# Minibinder mutations against a HicB family antitoxin

The target is a type II toxin-antitoxin system HicB family antitoxin from an unclassified Castellaniella, possibly a single domain of it.

Target sequence: MSNVLEYKGYLGTVEFSVEDNCLCGKVEFINDLILFEGTSIKEIQQAFRDAIDHYLQSCAARQVPPEHPFKGSFNVRVGRDLHQKAAYEARRRGVALNELIIQALKNEMRASG

Starting binder: QLPPVPIIFAMRGPNGERRPADVILEPKNEELSPEELYRKGMELRRKIKRGELPPKGTIIDDDEEEEEDDQ

This is the structural model for those sequences.
């Protein structure tokens, strides 16, 4: 069981905060900052849902579209050397660089099991 | 100049009541990194819990305090 909460397509992580004596949570993988807290697993799960609902209501009230994670694309900066190695390997395998990267990510996700 | 950044909180008050809060951060000079934004958000959350900031509708400026409220 992971420490990741899910609600309406959003993901949240939870940490224990000694300084605040609570479970402290943060919505991940978006640029907007959404924080939530609770003193029990049940409470922080509800706080996460409340935070997302409040965020959506706030965006609607301000007529701003809410941000959503995981659009299926992202940018990375891999440096010149790795870029060259990957491009050469993709050509050697007869695939596009994009496909090489997708396969590498699939392999890494499978290995983590 | 920079777009305002909403910070959304879902927390409980000292008596267990639900206290959703939101703060609008208006950066003056440059965009905050995700790490800086998180640290600022945690700081603001603590202030709200201590009663040093109202839980809703507060606009925070990097260079100015924004506590007018008033009336």

All structures and binding outcomes here come from computation, with no experiment behind them.

## 1. R18D+Y38E

In the starting binder, Arg18 on the second strand formed a salt bridge with target Asp50, and Tyr38 on the helix lay against target Lys26 and Leu35. With both made acidic, predicted binding was about unchanged, and the starting binder remained the running best. The mutant could not be placed reliably on the target, so contacts could not explain the result.

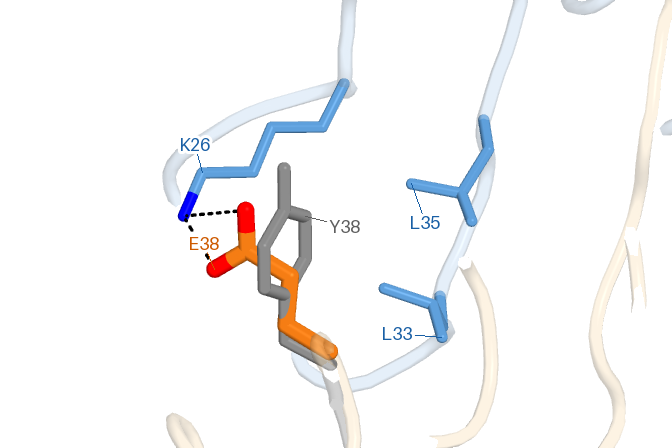
Binder mutation Y38E near target Lys26, Leu33 and Leu35, with the old side chain in gray, the new one in orange and target residues in blue. Here and below, any dashes link polar atoms that lie close in one sampled model; the discussion ignores those that don't recur across predictions.

## 2. P20V

Binder Pro20, on the second strand, rested against target His54. The modelled interaction got stronger with valine, and this design became the running best. Val20 kept the His54 contact and also reached target Asp50. Valine suits a strand better than proline does, so both backbone shape and added packing may have helped.

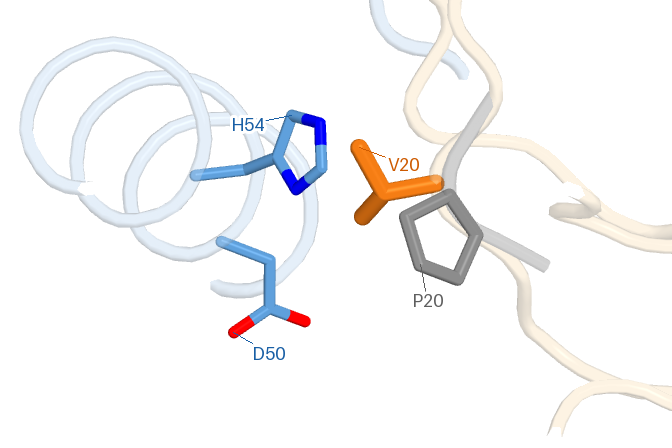
Binder mutation P20V beside target Asp50 and His54.

## 3. L37M+Y38G

These neighbors on the binder helix covered a target strand, Leu37 touching Leu33 and Tyr38 touching Lys26 and Leu35. The design was far less likely to bind, by the model, and was dropped. No dependable pose emerged. Glycine removes the ring and tends to destabilize helices, but the methionine could also have contributed.

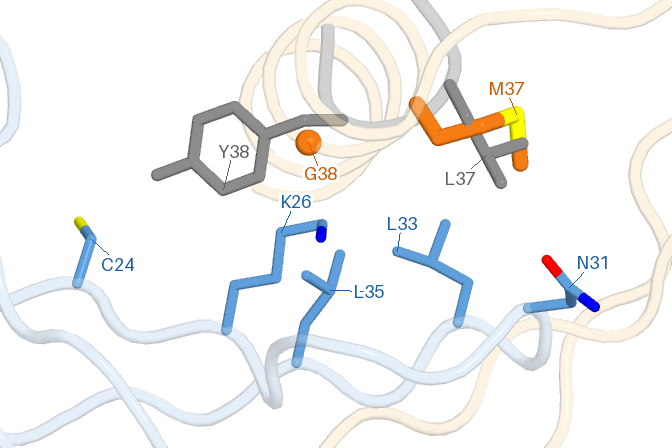
Binder mutations L37M+Y38G near target Lys26, Leu33 and Leu35.

## 4. D69I

Asp69, in the binder's acidic tail, had no lasting contact with the target. Isoleucine left the modelled interaction much as it was and was not kept. It found no steady partner either, which probably explains why exchanging a charge for a hydrophobic group mattered so little.

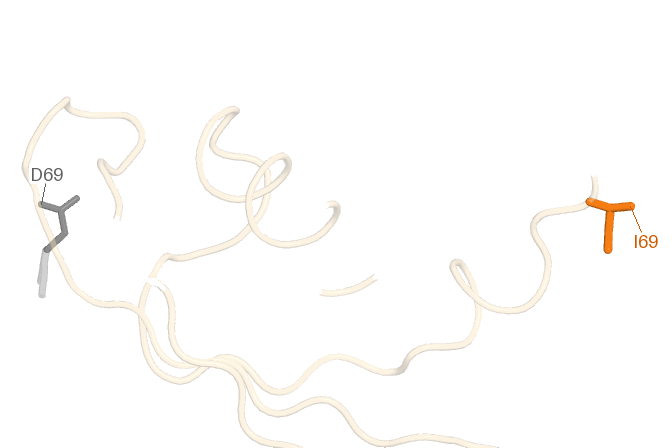
Binder mutation D69I, with the old binder laid onto the new pose and no target residue close enough to draw.

## 5. I8T+D62E+E66A

Binder Ile8, on the first strand, made backbone hydrogen bonds with target Leu33 and Leu35 while its side chain met Ile34, His54 and Tyr55. Binder Asp62 and Glu66, in the tail, had no regular partners.

The design was predicted to bind about as well as the running best, which stayed in place. Thr8 retained the backbone bonds and the Ile34 contact but lost His54 and Tyr55, and the tail positions remained unengaged. Threonine is branched like isoleucine and favors strands, so preserving the strand pairing may have been enough at this stage.

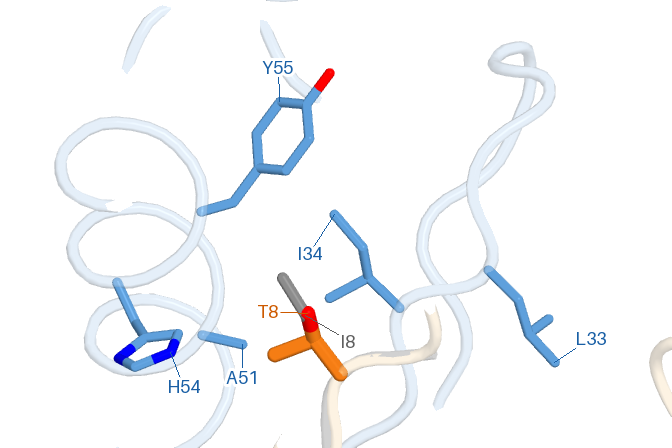
Binder mutation I8T among target Leu33, Ile34, Ala51, His54 and Tyr55.

## 6. R12Q+D22N

Binder Arg12, on the first strand, had a backbone hydrogen bond to target Glu37 and a salt bridge with Glu43. Binder Asp22, on the second strand, hydrogen-bonded to target His54. With neutral amides at both positions, the modelled interaction got weaker, and the pair was discarded.

Gln12 and Asn22 still touched Glu43 and His54 respectively, but the salt bridge and hydrogen bonds were gone. Those losses probably outweighed new packing between binder Arg18 and target Asp50, though neither mutation was tested alone.

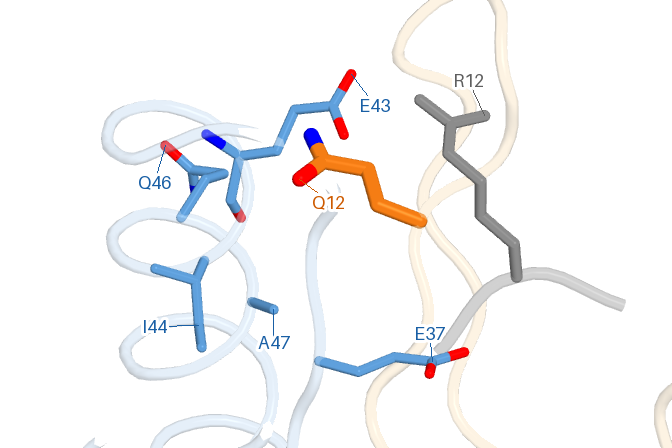
Binder mutation R12Q near target Glu37, Glu43 and Ala47.

## 7. D22E+R45A

Binder Asp22 packed against and hydrogen-bonded to target His54, while Arg45 on the binder helix formed salt bridges with target Asp20 and Glu37. Predicted binding held roughly level, so the running best was unchanged.

The longer Glu22 kept its bond to His54 and added one to target Ser58, whereas Ala45 lost steady contact with the target. A gain may have offset a loss, or both changes may have been minor.

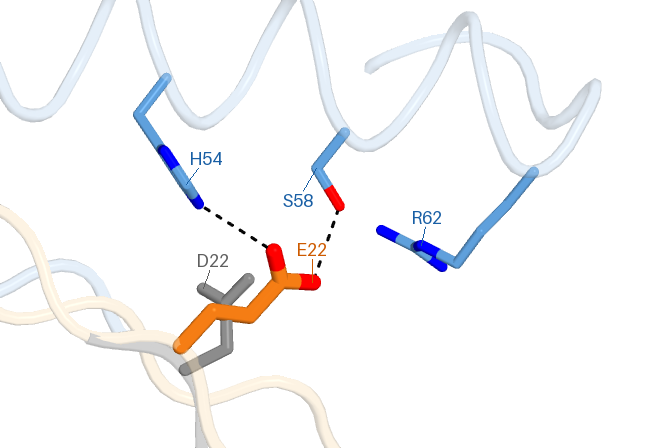
Binder mutation D22E near target His54, Ser58 and Arg62.

## 8. I7T+K49R

Ile7 on the binder's first strand sat against target Leu33, and Lys49 on its helix paired with target Glu37. This design was predicted to bind far more weakly and was set aside.

Thr7 still touched Leu33, Arg49 kept the salt bridge, and binder Ile8 gained target Ala51, so the contacts did not account for the drop. A polar hydroxyl beside Leu33 may have been costly, or the bulkier arginine may have fitted poorly.

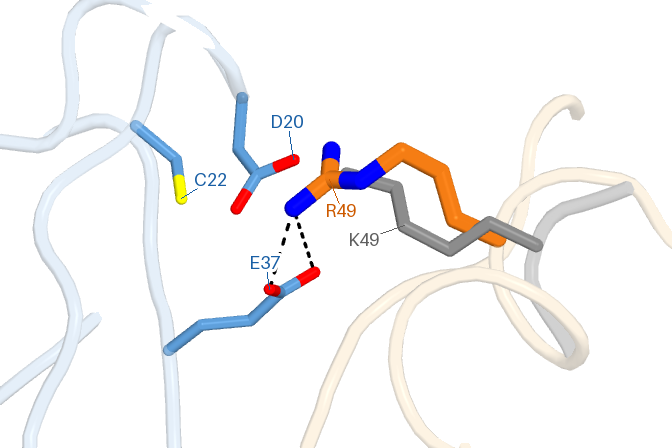
Binder mutation K49R near target Asp20, Cys22 and Glu37.

## 9. P6K+G13M+E65G

In the running best, Pro6 on the binder's first strand only grazed target Asp32 and Leu33. Binder Gly13, further along that strand, and Glu65, in the tail, had no stable contacts. The model rated the design more likely to bind, and it became the running best.

Lys6 made backbone hydrogen bonds with target Asp32 and Leu33, lay against Asp32, Tyr55 and Cys59, and hydrogen-bonded to Ser58, although it came near the like charge of Arg62. Binder Ile8, Asp22 and Ile24 gained target Ala51, Ser58 and Arg62 respectively, while binder Val20 lost Asp50.

Unlike proline, lysine has a backbone NH to offer, so it plausibly extended the strand pairing. Met13 and Gly65 stayed unengaged, but their contribution could not be ruled out.

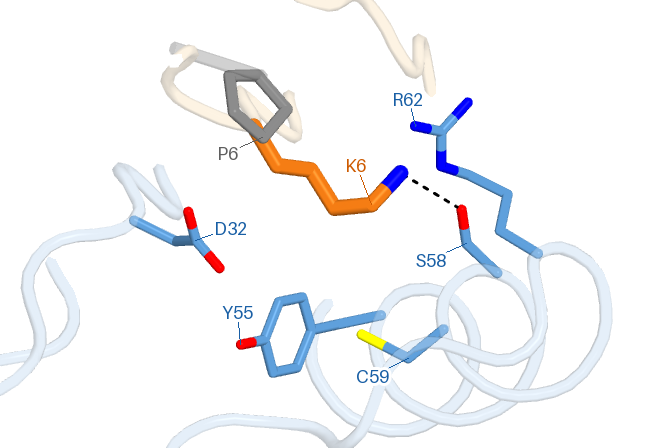
Binder mutation P6K among target Asp32, Tyr55, Ser58, Cys59 and Arg62.

## 10. F9L+V20L

Binder Phe9, on the first strand, contacted target Leu35, and binder Val20 contacted target His54. The double leucine design was predicted to bind more tightly and took over as the running best.

Both leucines kept the same partners. Binder Arg12 picked up target Thr39, while binder Ala10 and Met11 lost their packing against target Ala51 and Glu37. The leucines may have let the strands settle more comfortably, but the contacts gave no clear reason to credit either one.

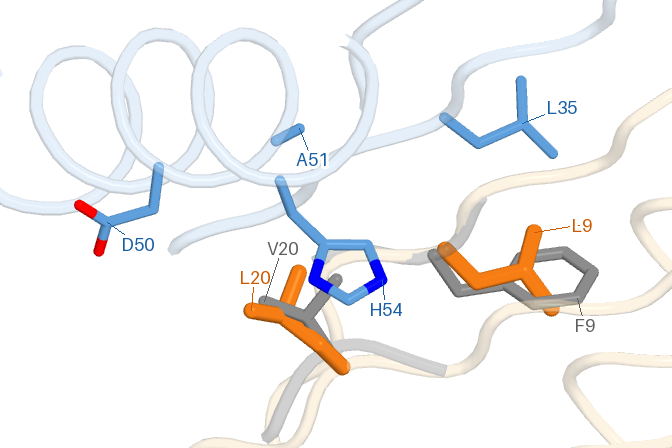
Binder mutations F9L+V20L near target Leu35, Asp50, Ala51 and His54.

## 11. I8V+L37Y

Binder Ile8 paired with the target strand and nestled among target Ile34, Ala51, His54 and Tyr55. Binder Leu37 lay on target Leu33. The modelled interaction got much weaker, and neither mutation was kept.

Val8 preserved all of isoleucine's contacts, but Tyr37 hardly reached Leu33, and binder Arg12 lost target Thr39. Since threonine had been tolerated at position 8 in an earlier background, a poorly fitting ring at 37 was the likelier cause, though this was not isolated.

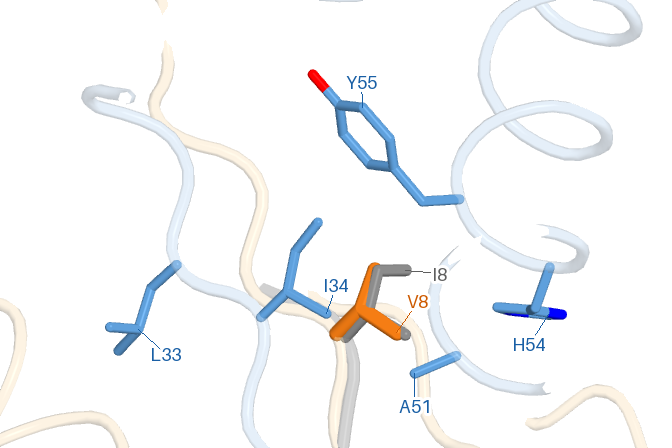
Binder mutation I8V among target Leu33, Ile34, Ala51, His54 and Tyr55.

## 12. K6N+L9F+M11F

All three positions were on the binder's first strand. Lys6 engaged target Asp32, Leu33, Tyr55, Ser58 and Cys59, Leu9 touched target Leu35, and Met11 just brushed target Glu37. By the model, the design was less likely to bind, and it was not carried forward.

Asn6 kept the backbone bonds but no longer reached Ser58 or Cys59. Phe9 stayed on Leu35 and Phe11 settled against Glu37. Binder Ala10 and Leu20 gained target Ala51 and Asp50, and binder Arg12 lost Thr39. The shorter reach at position 6 may have hurt, as may the return to phenylalanine at 9.

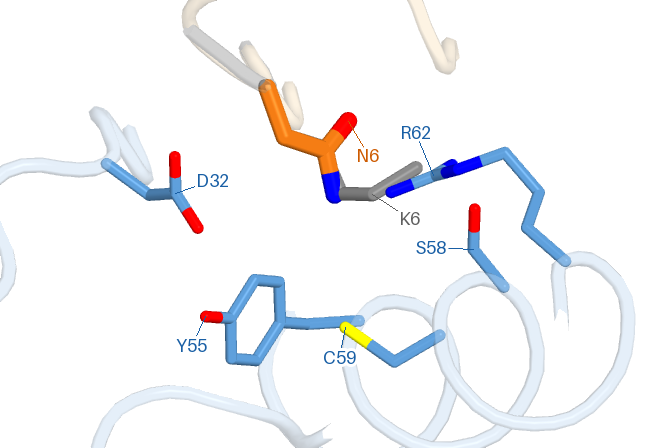
Binder mutation K6N near target Asp32, Tyr55, Ser58, Cys59 and Arg62.

## 13. L44I

Leu44 on the binder helix made no consistent contact with the target. Predicted binding was essentially the same with isoleucine, and the running best stood. Ile44 also stayed clear of the target, as might be expected for a conservative swap outside the interface.

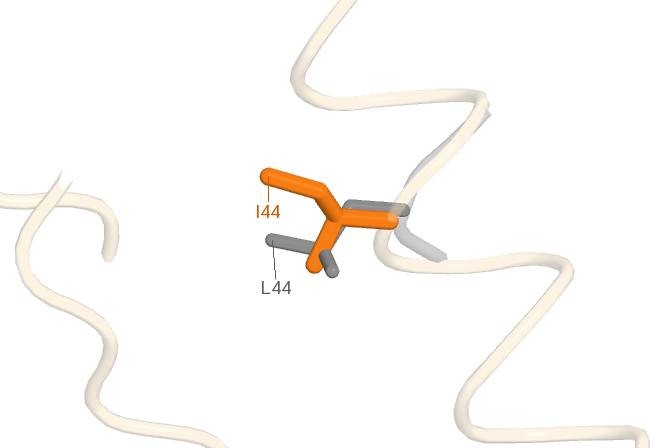
Binder mutation L44I, with no target residue near enough to draw.

## 14. E30R+L44I

Neither Glu30, in a binder loop, nor Leu44, on the binder helix, touched the target steadily. Together the mutations made the modelled interaction stronger, giving a new running best.

Neither new residue formed a lasting contact, and binder Arg12 lost target Thr39. Because L44I alone had made no real difference, the gain pointed to E30R, by itself or in combination. Reversing that charge may have eased long-range repulsion between the acidic binder and the target's acidic surface.

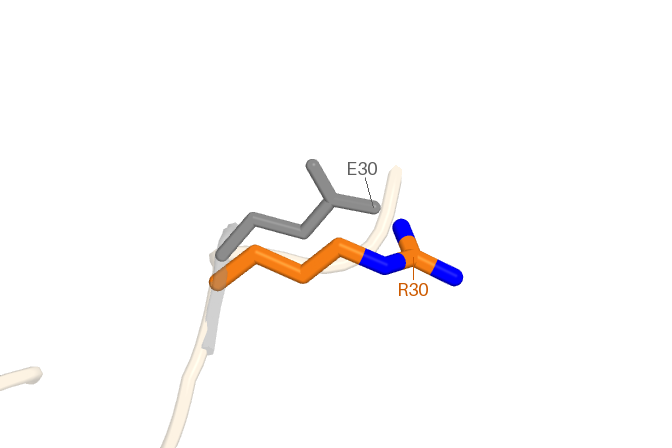
Binder mutation E30R, with no target residue within drawing range.

## 15. L20Y+I24M

On the binder's second strand, Leu20 rested on target His54 and Ile24 on target Arg62. The design was predicted to bind much more weakly and was abandoned.

Tyr20 touched both Asp50 and His54, and Met24 stayed on Arg62, but binder Ile8 and Ala10 lost target Ala51 and Ala47. The large ring may have propped the binder's strands away from the target helix, although an effect of methionine could not be excluded.

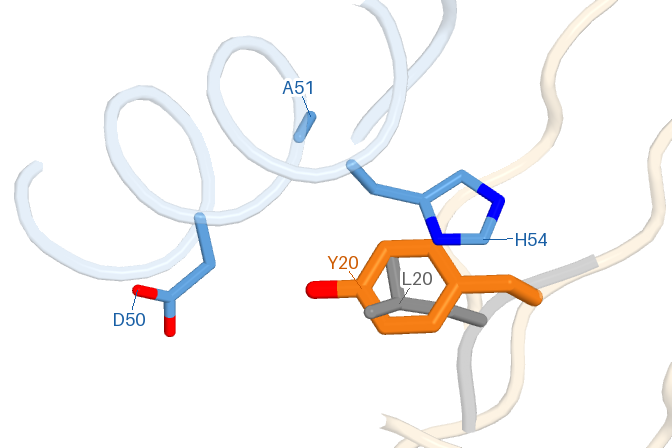
Binder mutation L20Y beside target Asp50, Ala51 and His54.

## 16. I7M+M11L+Y38L

Binder Ile7 contacted target Leu33, Met11 lightly touched target Glu37, and Tyr38 covered target Lys26 and Leu35. The modelled interaction weakened, leaving the running best in place.

Met7 and Leu38 kept those partners, and Leu11 packed against Glu37. Binder Arg30 even gained salt bridges with target Asp32 and Glu67 and a hydrogen bond to the Asn31 backbone. The contacts therefore did not explain the loss, which may have reflected a poorer fit without the branched isoleucine or the broad tyrosine ring.

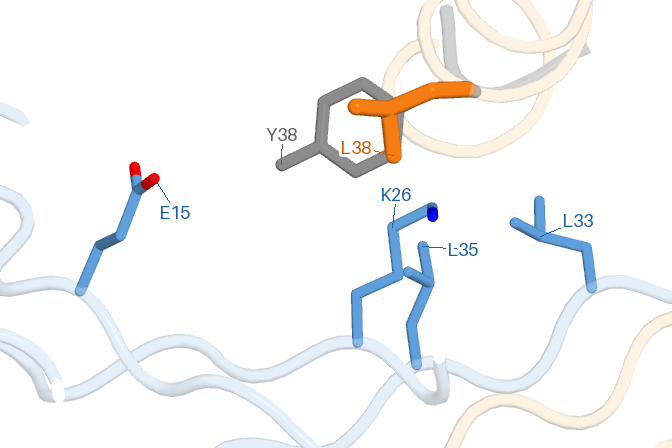
Binder mutation Y38L near target Glu15, Lys26, Leu33 and Leu35.

## What the target wants from a binder

Design 14 was the overall best, differing from the start by P6K+F9L+G13M+P20L+E30R+L44I+E65G. It had a confidently modelled interface and was predicted to bind far more tightly than the starting binder.

Final binder: QLPPVKIILAMRMPNGERRLADVILEPKNRELSPEELYRKGMEIRRKIKRGELPPKGTIIDDDEGEEEDDQ

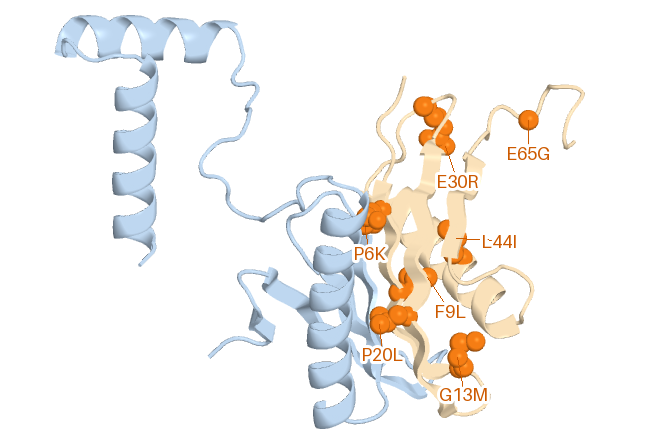
The whole final complex, with the target in pale blue, the binder in pale orange and side chains that differ from the start as orange spheres.

The predictions favored a binder strand, spanning positions 6 to 12, that paired through its backbone with target Asp32 to Glu37. Position 6 did best with lysine, which offered a backbone NH and enough length to reach target Ser58 and Cys59. Binder Ile7 and Leu9 covered target Leu33 and Leu35, backed by Leu37 and Tyr38 from the binder helix. On the strand's other face, binder Ile8 and the small Ala10 fitted against target Ile34, Phe36 and the adjoining helix.

Along that target helix, the model favored a medium aliphatic side chain at binder position 20 against His54, an acid at 22 to hydrogen-bond with His54 and Ser58, and isoleucine at 24 against Arg62. Positive side chains suited the acidic patch, with binder Arg12 meeting target Glu43 and binder Arg45 and Lys49 meeting Glu37. Arginine at 30 also appeared helpful without steady contact, while the tail mattered little in the designs that tested it most directly.

The predictions argued against proline at binder position 20 and probably at 6. Other cautions came only from combined mutations: aromatic rings at 20 or 37, glycine at 38, replacing Ile7, and neutralizing Arg12 and Asp22 together. Extra contacts were not enough by themselves, since several designs gained some and were still predicted to bind more weakly.